# Reading the interface of a minibinder against 3-hydroxylacyl-ACP dehydratase

The surface covered by this binder combined an exposed strand edge, a short helix and surrounding loops bearing both hydrophobic and charged side chains. It belongs to 3-hydroxylacyl-ACP dehydratase from Gammaproteobacteria.

Target sequence: MAEQEVIDGERLASLLPHSGAMCLLDKVLSWDERIIHCRAESHRNANNPLRDRGILPIHAGIEYAAQAMAIHGRLCQGQEGGLKIGYLVVLTGVDWYCPRLDDLPEALMIAAERVVAANNGFNYRFSLTHQSKVLLEGQAVVALEEN

Starting minibinder, 66 residues: YTITLGPNGEATVEPDDTVASYTITRESEDVTIVDVYRKDGTRMYLAFKRDPDSGAWYISAKDPNR

This is the structural model for those sequences.
């Protein structure tokens, strides 16, 4: 109903096409039809597949946001009669405030909020934060695949 | 500025006044590189890659600096 259990483990992994270490998020903390909040700890993993020579660059955070948006689309699937799989098609206005993620000691928080779409897709404003400080933010459009 | 990625890995950049230059490189049917330099000296280097296990696209952001 209105309350949501935290989504993690196998259920979280089932919402993404990726598996293993490529599943970057560890929990969906909350969601509704407009916003999703996720948590990740994988930036501290030495085996993170997005690391380059031990460094997880700040722009890898865009993939964290993309996974949150993909999960949100899956969770909202069927609310308007069987939405198709969404895919990331547009990135706009990406700004960042630190160079890397791998040395951050606490969890990353990912928020993705649907804003009023100007086009025939879903427009998200996303942010990646650490200890309540925004490290990366921007907008993305997820389009629906048509039959 | 705006980056657009198509379902087959095609990418375009629509620059604005902040962009100094950009390149788009299709390294393979599974890898597309978008590299954008802003006039303020910042850079965003993105590799859009297809995961061989799932077939799904993901974003890698290798740092081309040493």
């Amino acid at each position: 109903m209105a309350e949501q259990e935290v989504i993690d483990g196998e259920r979280l992994a089932s919402l993404l096409p990726h598996s293993g270490a490529m599943c970057l998020l560890d929990k969906v903390l909350s969601w509704d039809e407009r916003i999703i909040h996720c948590r990740a700890e994988s930036h501290r993993n030495a085996n993170n597949p997005l690391r380059d020579r031990g460094i997880l660059p700040i722009h890898a955070g865009i993939e964290y946001a993309a996974q949150a948006m993909a999960i949100h689309g899956r969770l909202c699937q069927g609310q308007e009669g069987g939405l198709k799989i969404g895919y990331l098609v547009v990135l706009t206005g990406v700004d960042w405030y630190c160079p890397r993620l791998d040395d951050l000691p606490e969890a990353l928080m990912i928020a993705a909020e649907r804003v009023v779409a100007a086009n025939n897709g879903f427009n998200y404003r996303f942010s990646l934060t650490h200890q309540s400080k925004v490290l990366l933010e921007g907008q993305a459009v997820v389009a629906l695949e048509e039959n | 500025y705006t980056i657009t990625l198509g379902p087959n890995g095609e990418a375009t950049v629509e620059p604005d006044d902040t962009v100094a230059s950009y390149t788009i490189t299709r390294e393979s049917e599974d890898v597309t590189i978008v590299d954008v330099y802003r006039k303020d000296g910042t850079r965003m280097y993105l590799a859009f890659k297809r995961d061989p296990d799932s077939g799904a696209w993901y974003i890698s952001a290798k740092d081309p600096n040493r």

Every effect described here rests on a computed rating of a predicted interface, so neither structures nor outcomes were measured.

The binder's first strand paired with the target's strand edge, while its fifth and sixth strands lay across the helix and loops. A script chose the mutations, and each trial was built on, and compared with, the running best. Below, target residues are labelled as such; all others are the binder's.

## Trial 1: L5R and L46F

In the first strand, L5 paired with the backbone of target V89; in the fifth, L46 rested against target H59 and I62. The variant scored below the starting design. R5 kept the pairing, while F46 traded target H59 for L91 and V94, and T42 lost target W96. The larger ring may have disturbed nearby packing, though either mutation could be responsible.

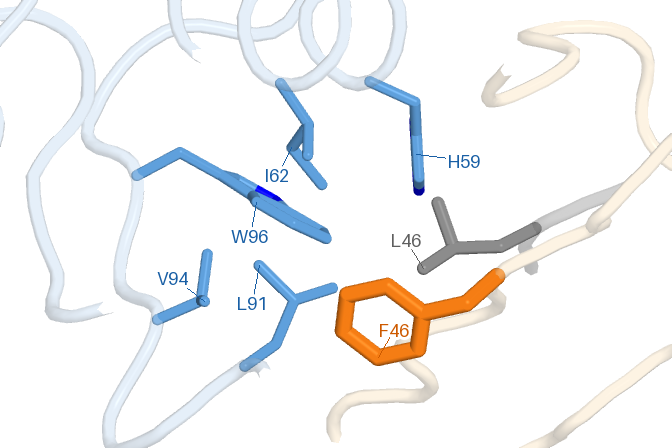
L46F among target H59, I62, L91, V94 and W96, with the old side chain gray, the new one orange and target residues blue. Dashes in these pictures mark polar contacts in a single prediction; the text follows the consensus of the predictions, so the two can differ.

## Trial 2: I3F and R38V

I3 paired with target L91, and R38, in the fourth strand, bonded to target D95 and the V94 backbone. Predicted affinity decreased. F3 added packing against target L91, but V38 made no stable contact. Valine cannot replace a salt bridge, which plausibly contributed.

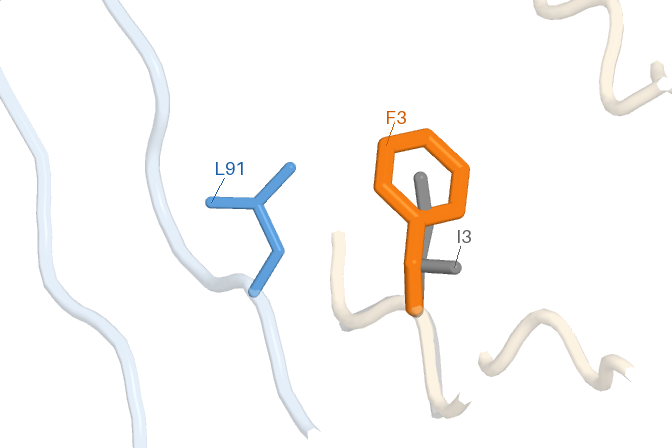
I3F beside target L91.

## Trial 3: Y1F

At the N-terminus, Y1 shared a backbone hydrogen bond with target G93. Removing its hydroxyl was computed to be favorable, and this became the running best. F1 kept that bond and added one from its backbone to target T92, while R38 exchanged its bond to target V94 for packing against W96. The benefit may therefore have been indirect.

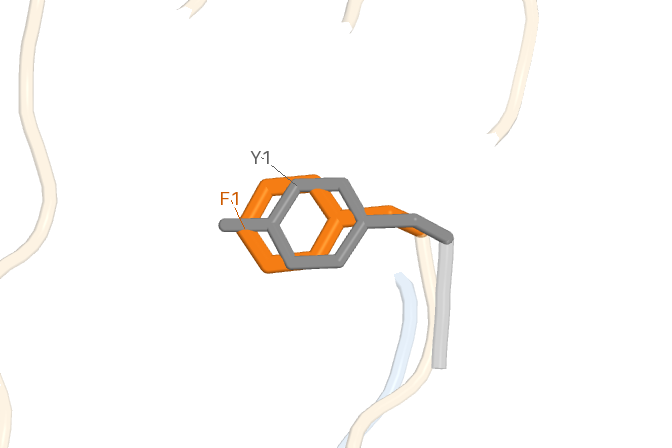
Y1F, with no target residue near enough to draw.

## Trial 4: R43Y and I59L

R43, in the fifth strand, only grazed target H59 and W96; I59, in the sixth, sat against target I62 and E63. The result was a poorer predicted binder. Y43 remained peripheral, and L59 kept a backbone bond to target E63 but stopped packing against it. Leucine branches farther from the backbone and may fit the helix less well.

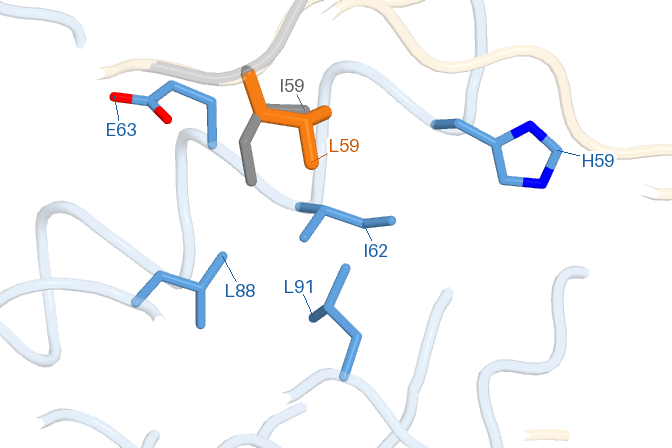
I59L among target H59, I62, E63, L88 and L91.

## Trial 5: R43W and L46Q

R43 lay at the fringe near target H59 and W96, while L46 touched target I62. Predicted affinity decreased sharply. W43 made little contact, and Q46 still met target I62. A polar amide there probably carried a cost for shedding water, although the tryptophan's effect cannot be separated.

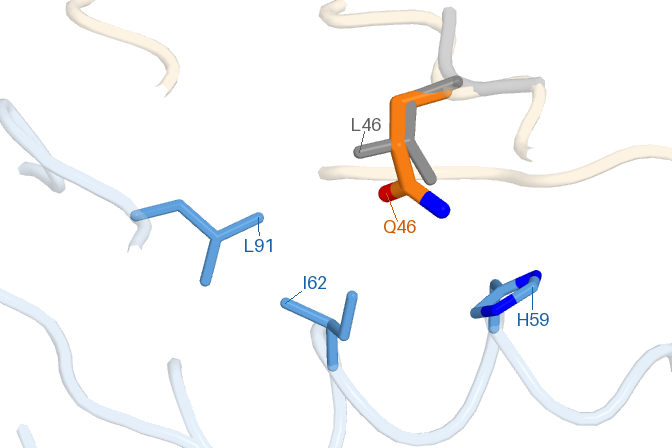
L46Q beside target H59, I62 and L91.

## Trial 6: I3P and T4Y

I3 paired with and leaned on target L91, and T4 brushed target V89 and V90. The mutations were predicted to be very harmful, and the binder could not be placed reliably. Proline lacks a backbone amide hydrogen, so disrupted strand pairing is a likely cause.

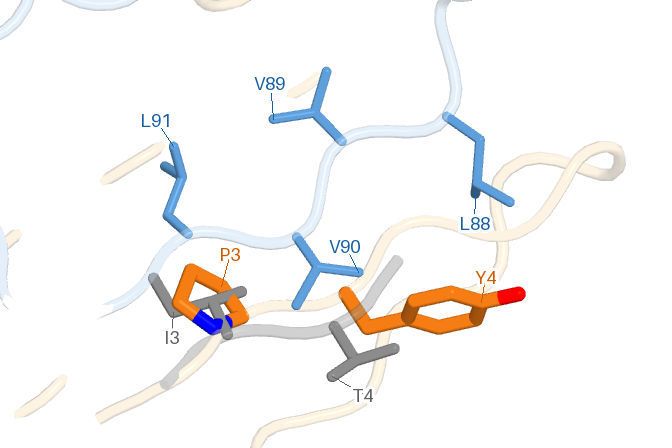
I3P and T4Y alongside target L88, V89, V90 and L91.

## Trial 7: R43L and A56K

R43 scarcely reached target H59 and W96, whereas A56, in the sixth strand, nestled against target P17. This variant scored far below the running best. Its binding arrangement was uncertain; perhaps a long, charged lysine could not occupy alanine's space.

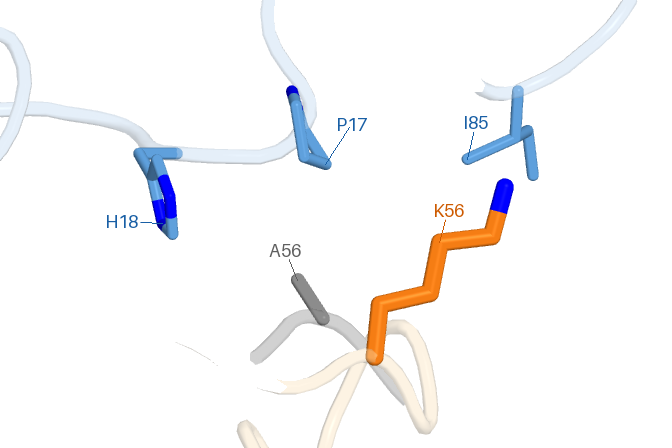
A56K, overlaid on the earlier pose, near target P17, H18 and I85.

## Trial 8: P7L and I59V

Loop residue P7 hardly touched target Y87, and I59 contacted target I62 and E63. Predicted affinity increased, and both mutations were carried forward. L7 now lay against target Y87, while V59 retained target I62 and the backbone bond to E63. R66 also gained a salt bridge to target D52. Leucine's reach may have helped, but neither mutation was tested alone.

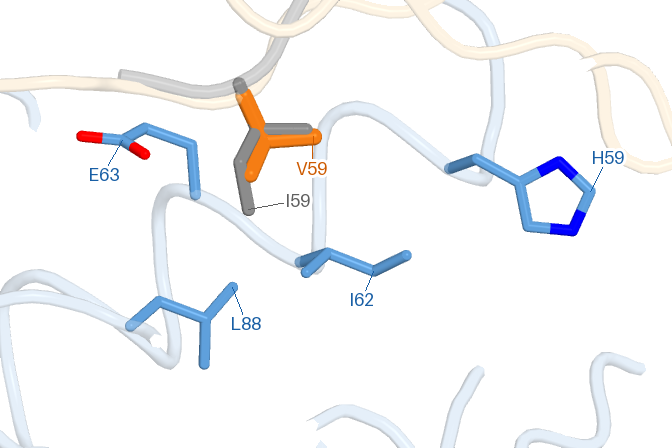
I59V among target H59, I62, E63 and L88.

## Trial 9: R66E

The C-terminal R66 formed a salt bridge with target D52 but sat near the like charge of target R53. Reversing its charge was computed to be unfavorable. E66 bridged to target R53 instead. With opposite charges adjacent on this loop, glutamate may simply have exchanged one repulsion for another.

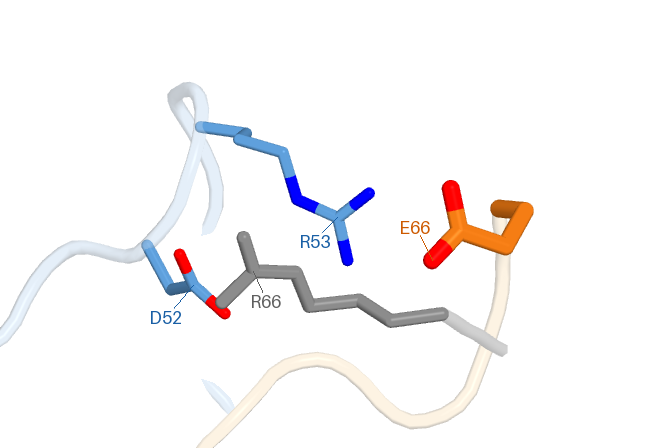
R66E beside target D52 and R53.

## Trial 10: R66L

The same arginine, paired with target D52, was changed to leucine. The variant scored below the running best. L66 settled against target R53 and I55, suggesting that nonpolar packing alone could not replace arginine's polar interactions.

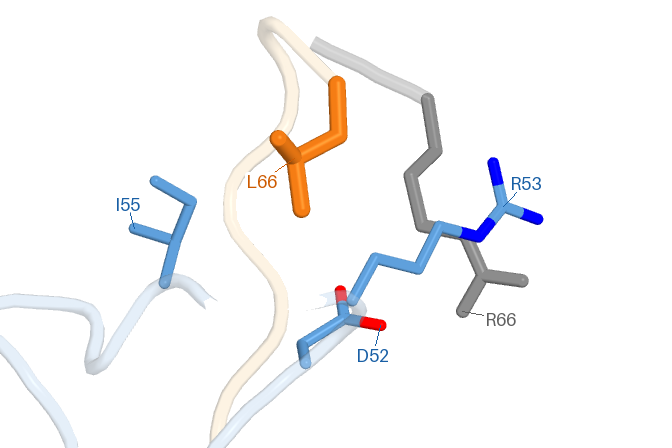
R66L near target D52, R53 and I55, with the old binder overlaid on the new pose.

## Trial 11: I3M and Y58H

I3 paired with target L91, while Y58, in the sixth strand, spanned target H18, M22, L50 and E63. This was a much poorer predicted binder. M3 kept the pairing and added packing, but H58 reached only target M22 and E63. D51 and S54 also lost their respective contacts with target H18 and P17. The smaller, more polar ring probably filled this patch less well.

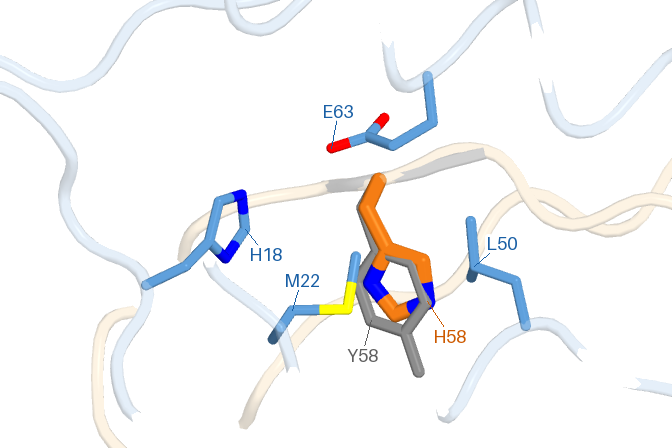
Y58H among target H18, M22, L50 and E63.

## Trial 12: T42I

T42, in the fifth strand, rested on target W96. This single mutation was predicted to be very harmful. I42 touched the same residue, so the contacts do not explain the loss.

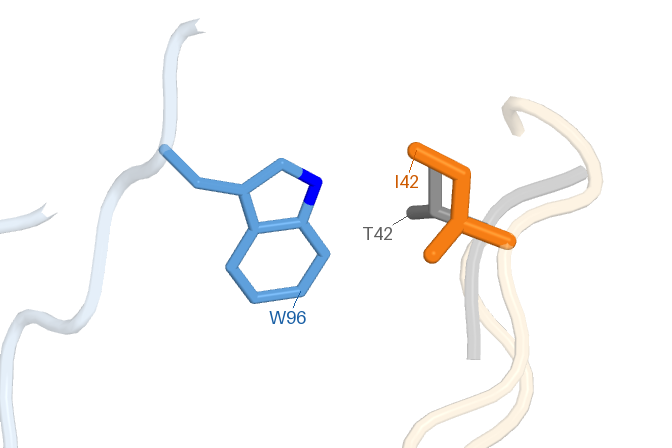
T42I beside target W96, with the old binder overlaid on the new pose.

## Trial 13: D51M and R66M

D51, in the fifth strand, hydrogen-bonded to target H18, and R66 bridged to target D52. Predicted affinity decreased. M51 merely skimmed target H18 and M22, and M66 lay against target R53. Losing either polar side chain could account for the decline.

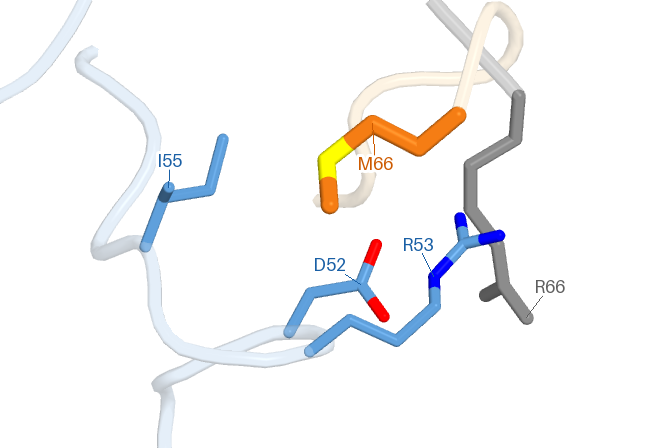
R66M near target D52, R53 and I55.

## Trial 14: V59E and D63N

V59 sat against target I62 with its backbone bonded to E63, and the backbone of loop residue D63 bonded to target D52. The pair was computed to be strongly unfavorable, and no dependable placement emerged. Glutamate beside the target's hydrophobic I62 and acidic E63 seems the likelier cause.

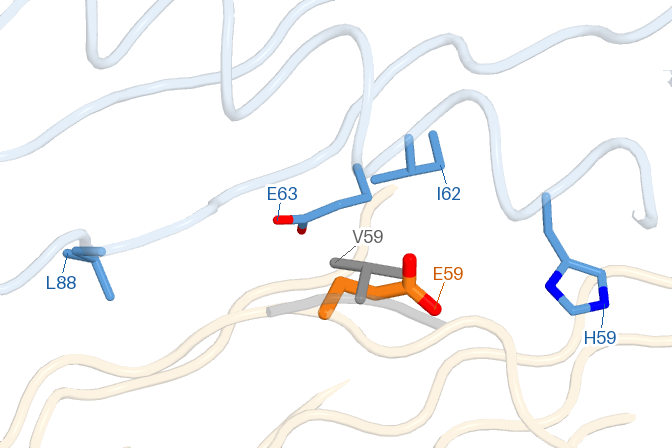
V59E among target H59, I62, E63 and L88.

## Trial 15: R38T and V59A

R38 engaged target D95 and W96, and V59 met target I62 and E63. Shortening both gave a much poorer predicted binder, in a shifted position. T38 kept target W96 but lost the salt bridge, and A59 touched target L88 instead of the helix. Both original side chains may have helped hold the binder in register.

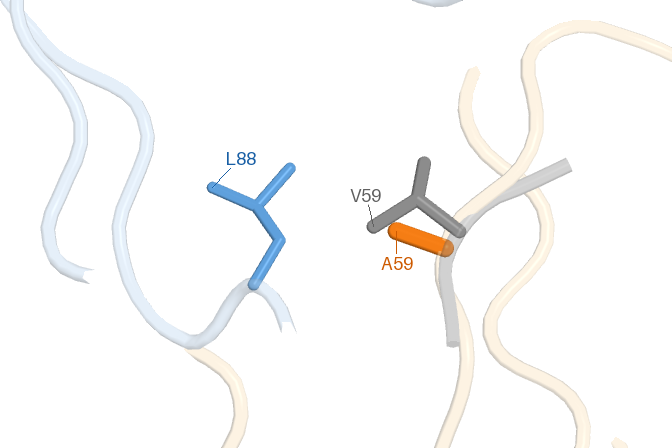
V59A beside target L88, with the old binder overlaid on the new pose.

## Trial 16: S54D and A61L

Loop residue S54 touched target P17, and A61, in the sixth strand, fitted against target P57 and H59. The variant scored far below the running best, without a trustworthy model of the complex. Leucine may have crowded the helix, or aspartate may have been poorly accommodated beside the proline.

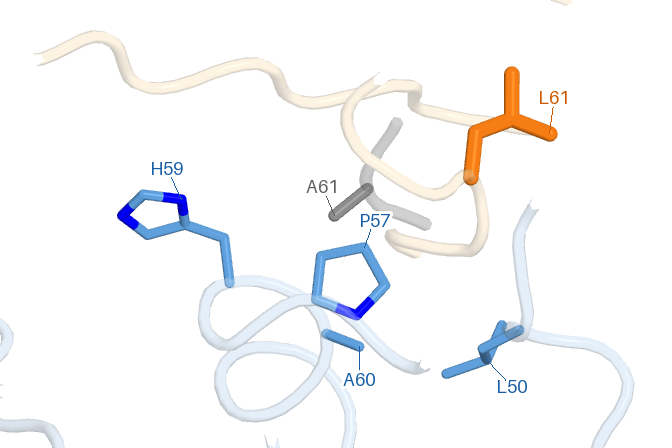
A61L, overlaid on the earlier pose, near target L50, P57, H59 and A60.

## Trial 17: F1V and L5F

F1 and L5 paired through their backbones with target G93 and V89, respectively. The mutations were predicted to be helpful together, and both were kept. The pairings persisted, V1 regained the backbone bond to target T92, and R66 lost its salt bridge to target D52. These contacts do not clearly explain the gain.

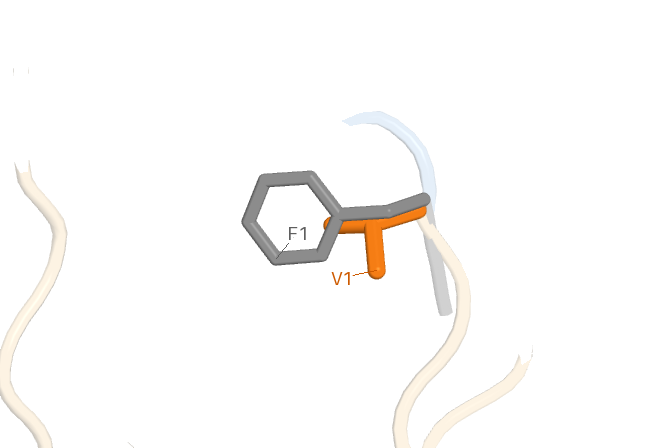
F1V, with no target residue near enough to draw.

## The resulting design

The overall best came from trial 17. It carried Y1V, L5F, P7L and I59V, and scored far above the start, with a confidently predicted interface.

Final sequence: VTITFGLNGEATVEPDDTVASYTITRESEDVTIVDVYRKDGTRMYLAFKRDPDSGAWYVSAKDPNR

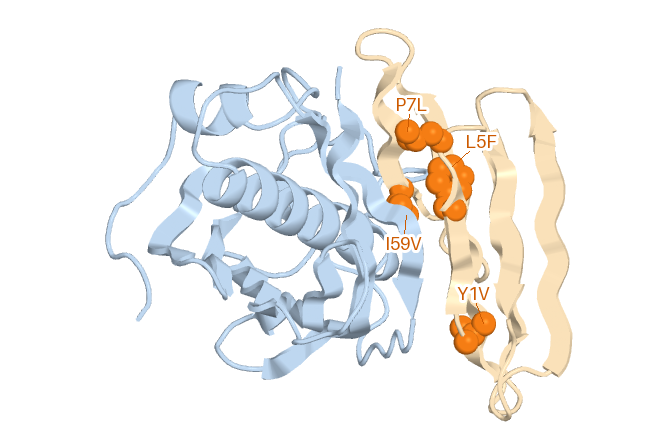
The final complex, with the target pale blue, the binder pale orange and side chains that differ from the start as orange spheres.

## What this target wants from a binder

The predictions favored backbone pairing from binder positions 1, 3 and 5 to target G93, L91 and V89, with leucine at 7 reaching target Y87. Against the target helix, they favored leucine at 46, a compact beta-branched residue at 59 and alanine at 61. Around the loops, they favored Y58's broad ring, a small A56, threonine at 42, and arginine at both 38 and 66. R66 outperformed every replacement, although its salt bridge appeared dispensable.

The clearest things to avoid were isoleucine at 42 and glutamate or leucine at 66, each tested alone. Paired mutations argued more tentatively against proline in the first strand, bulk at 56 or 61, a smaller ring at 58, and polar or charged side chains at 46 or 59, facing target I62.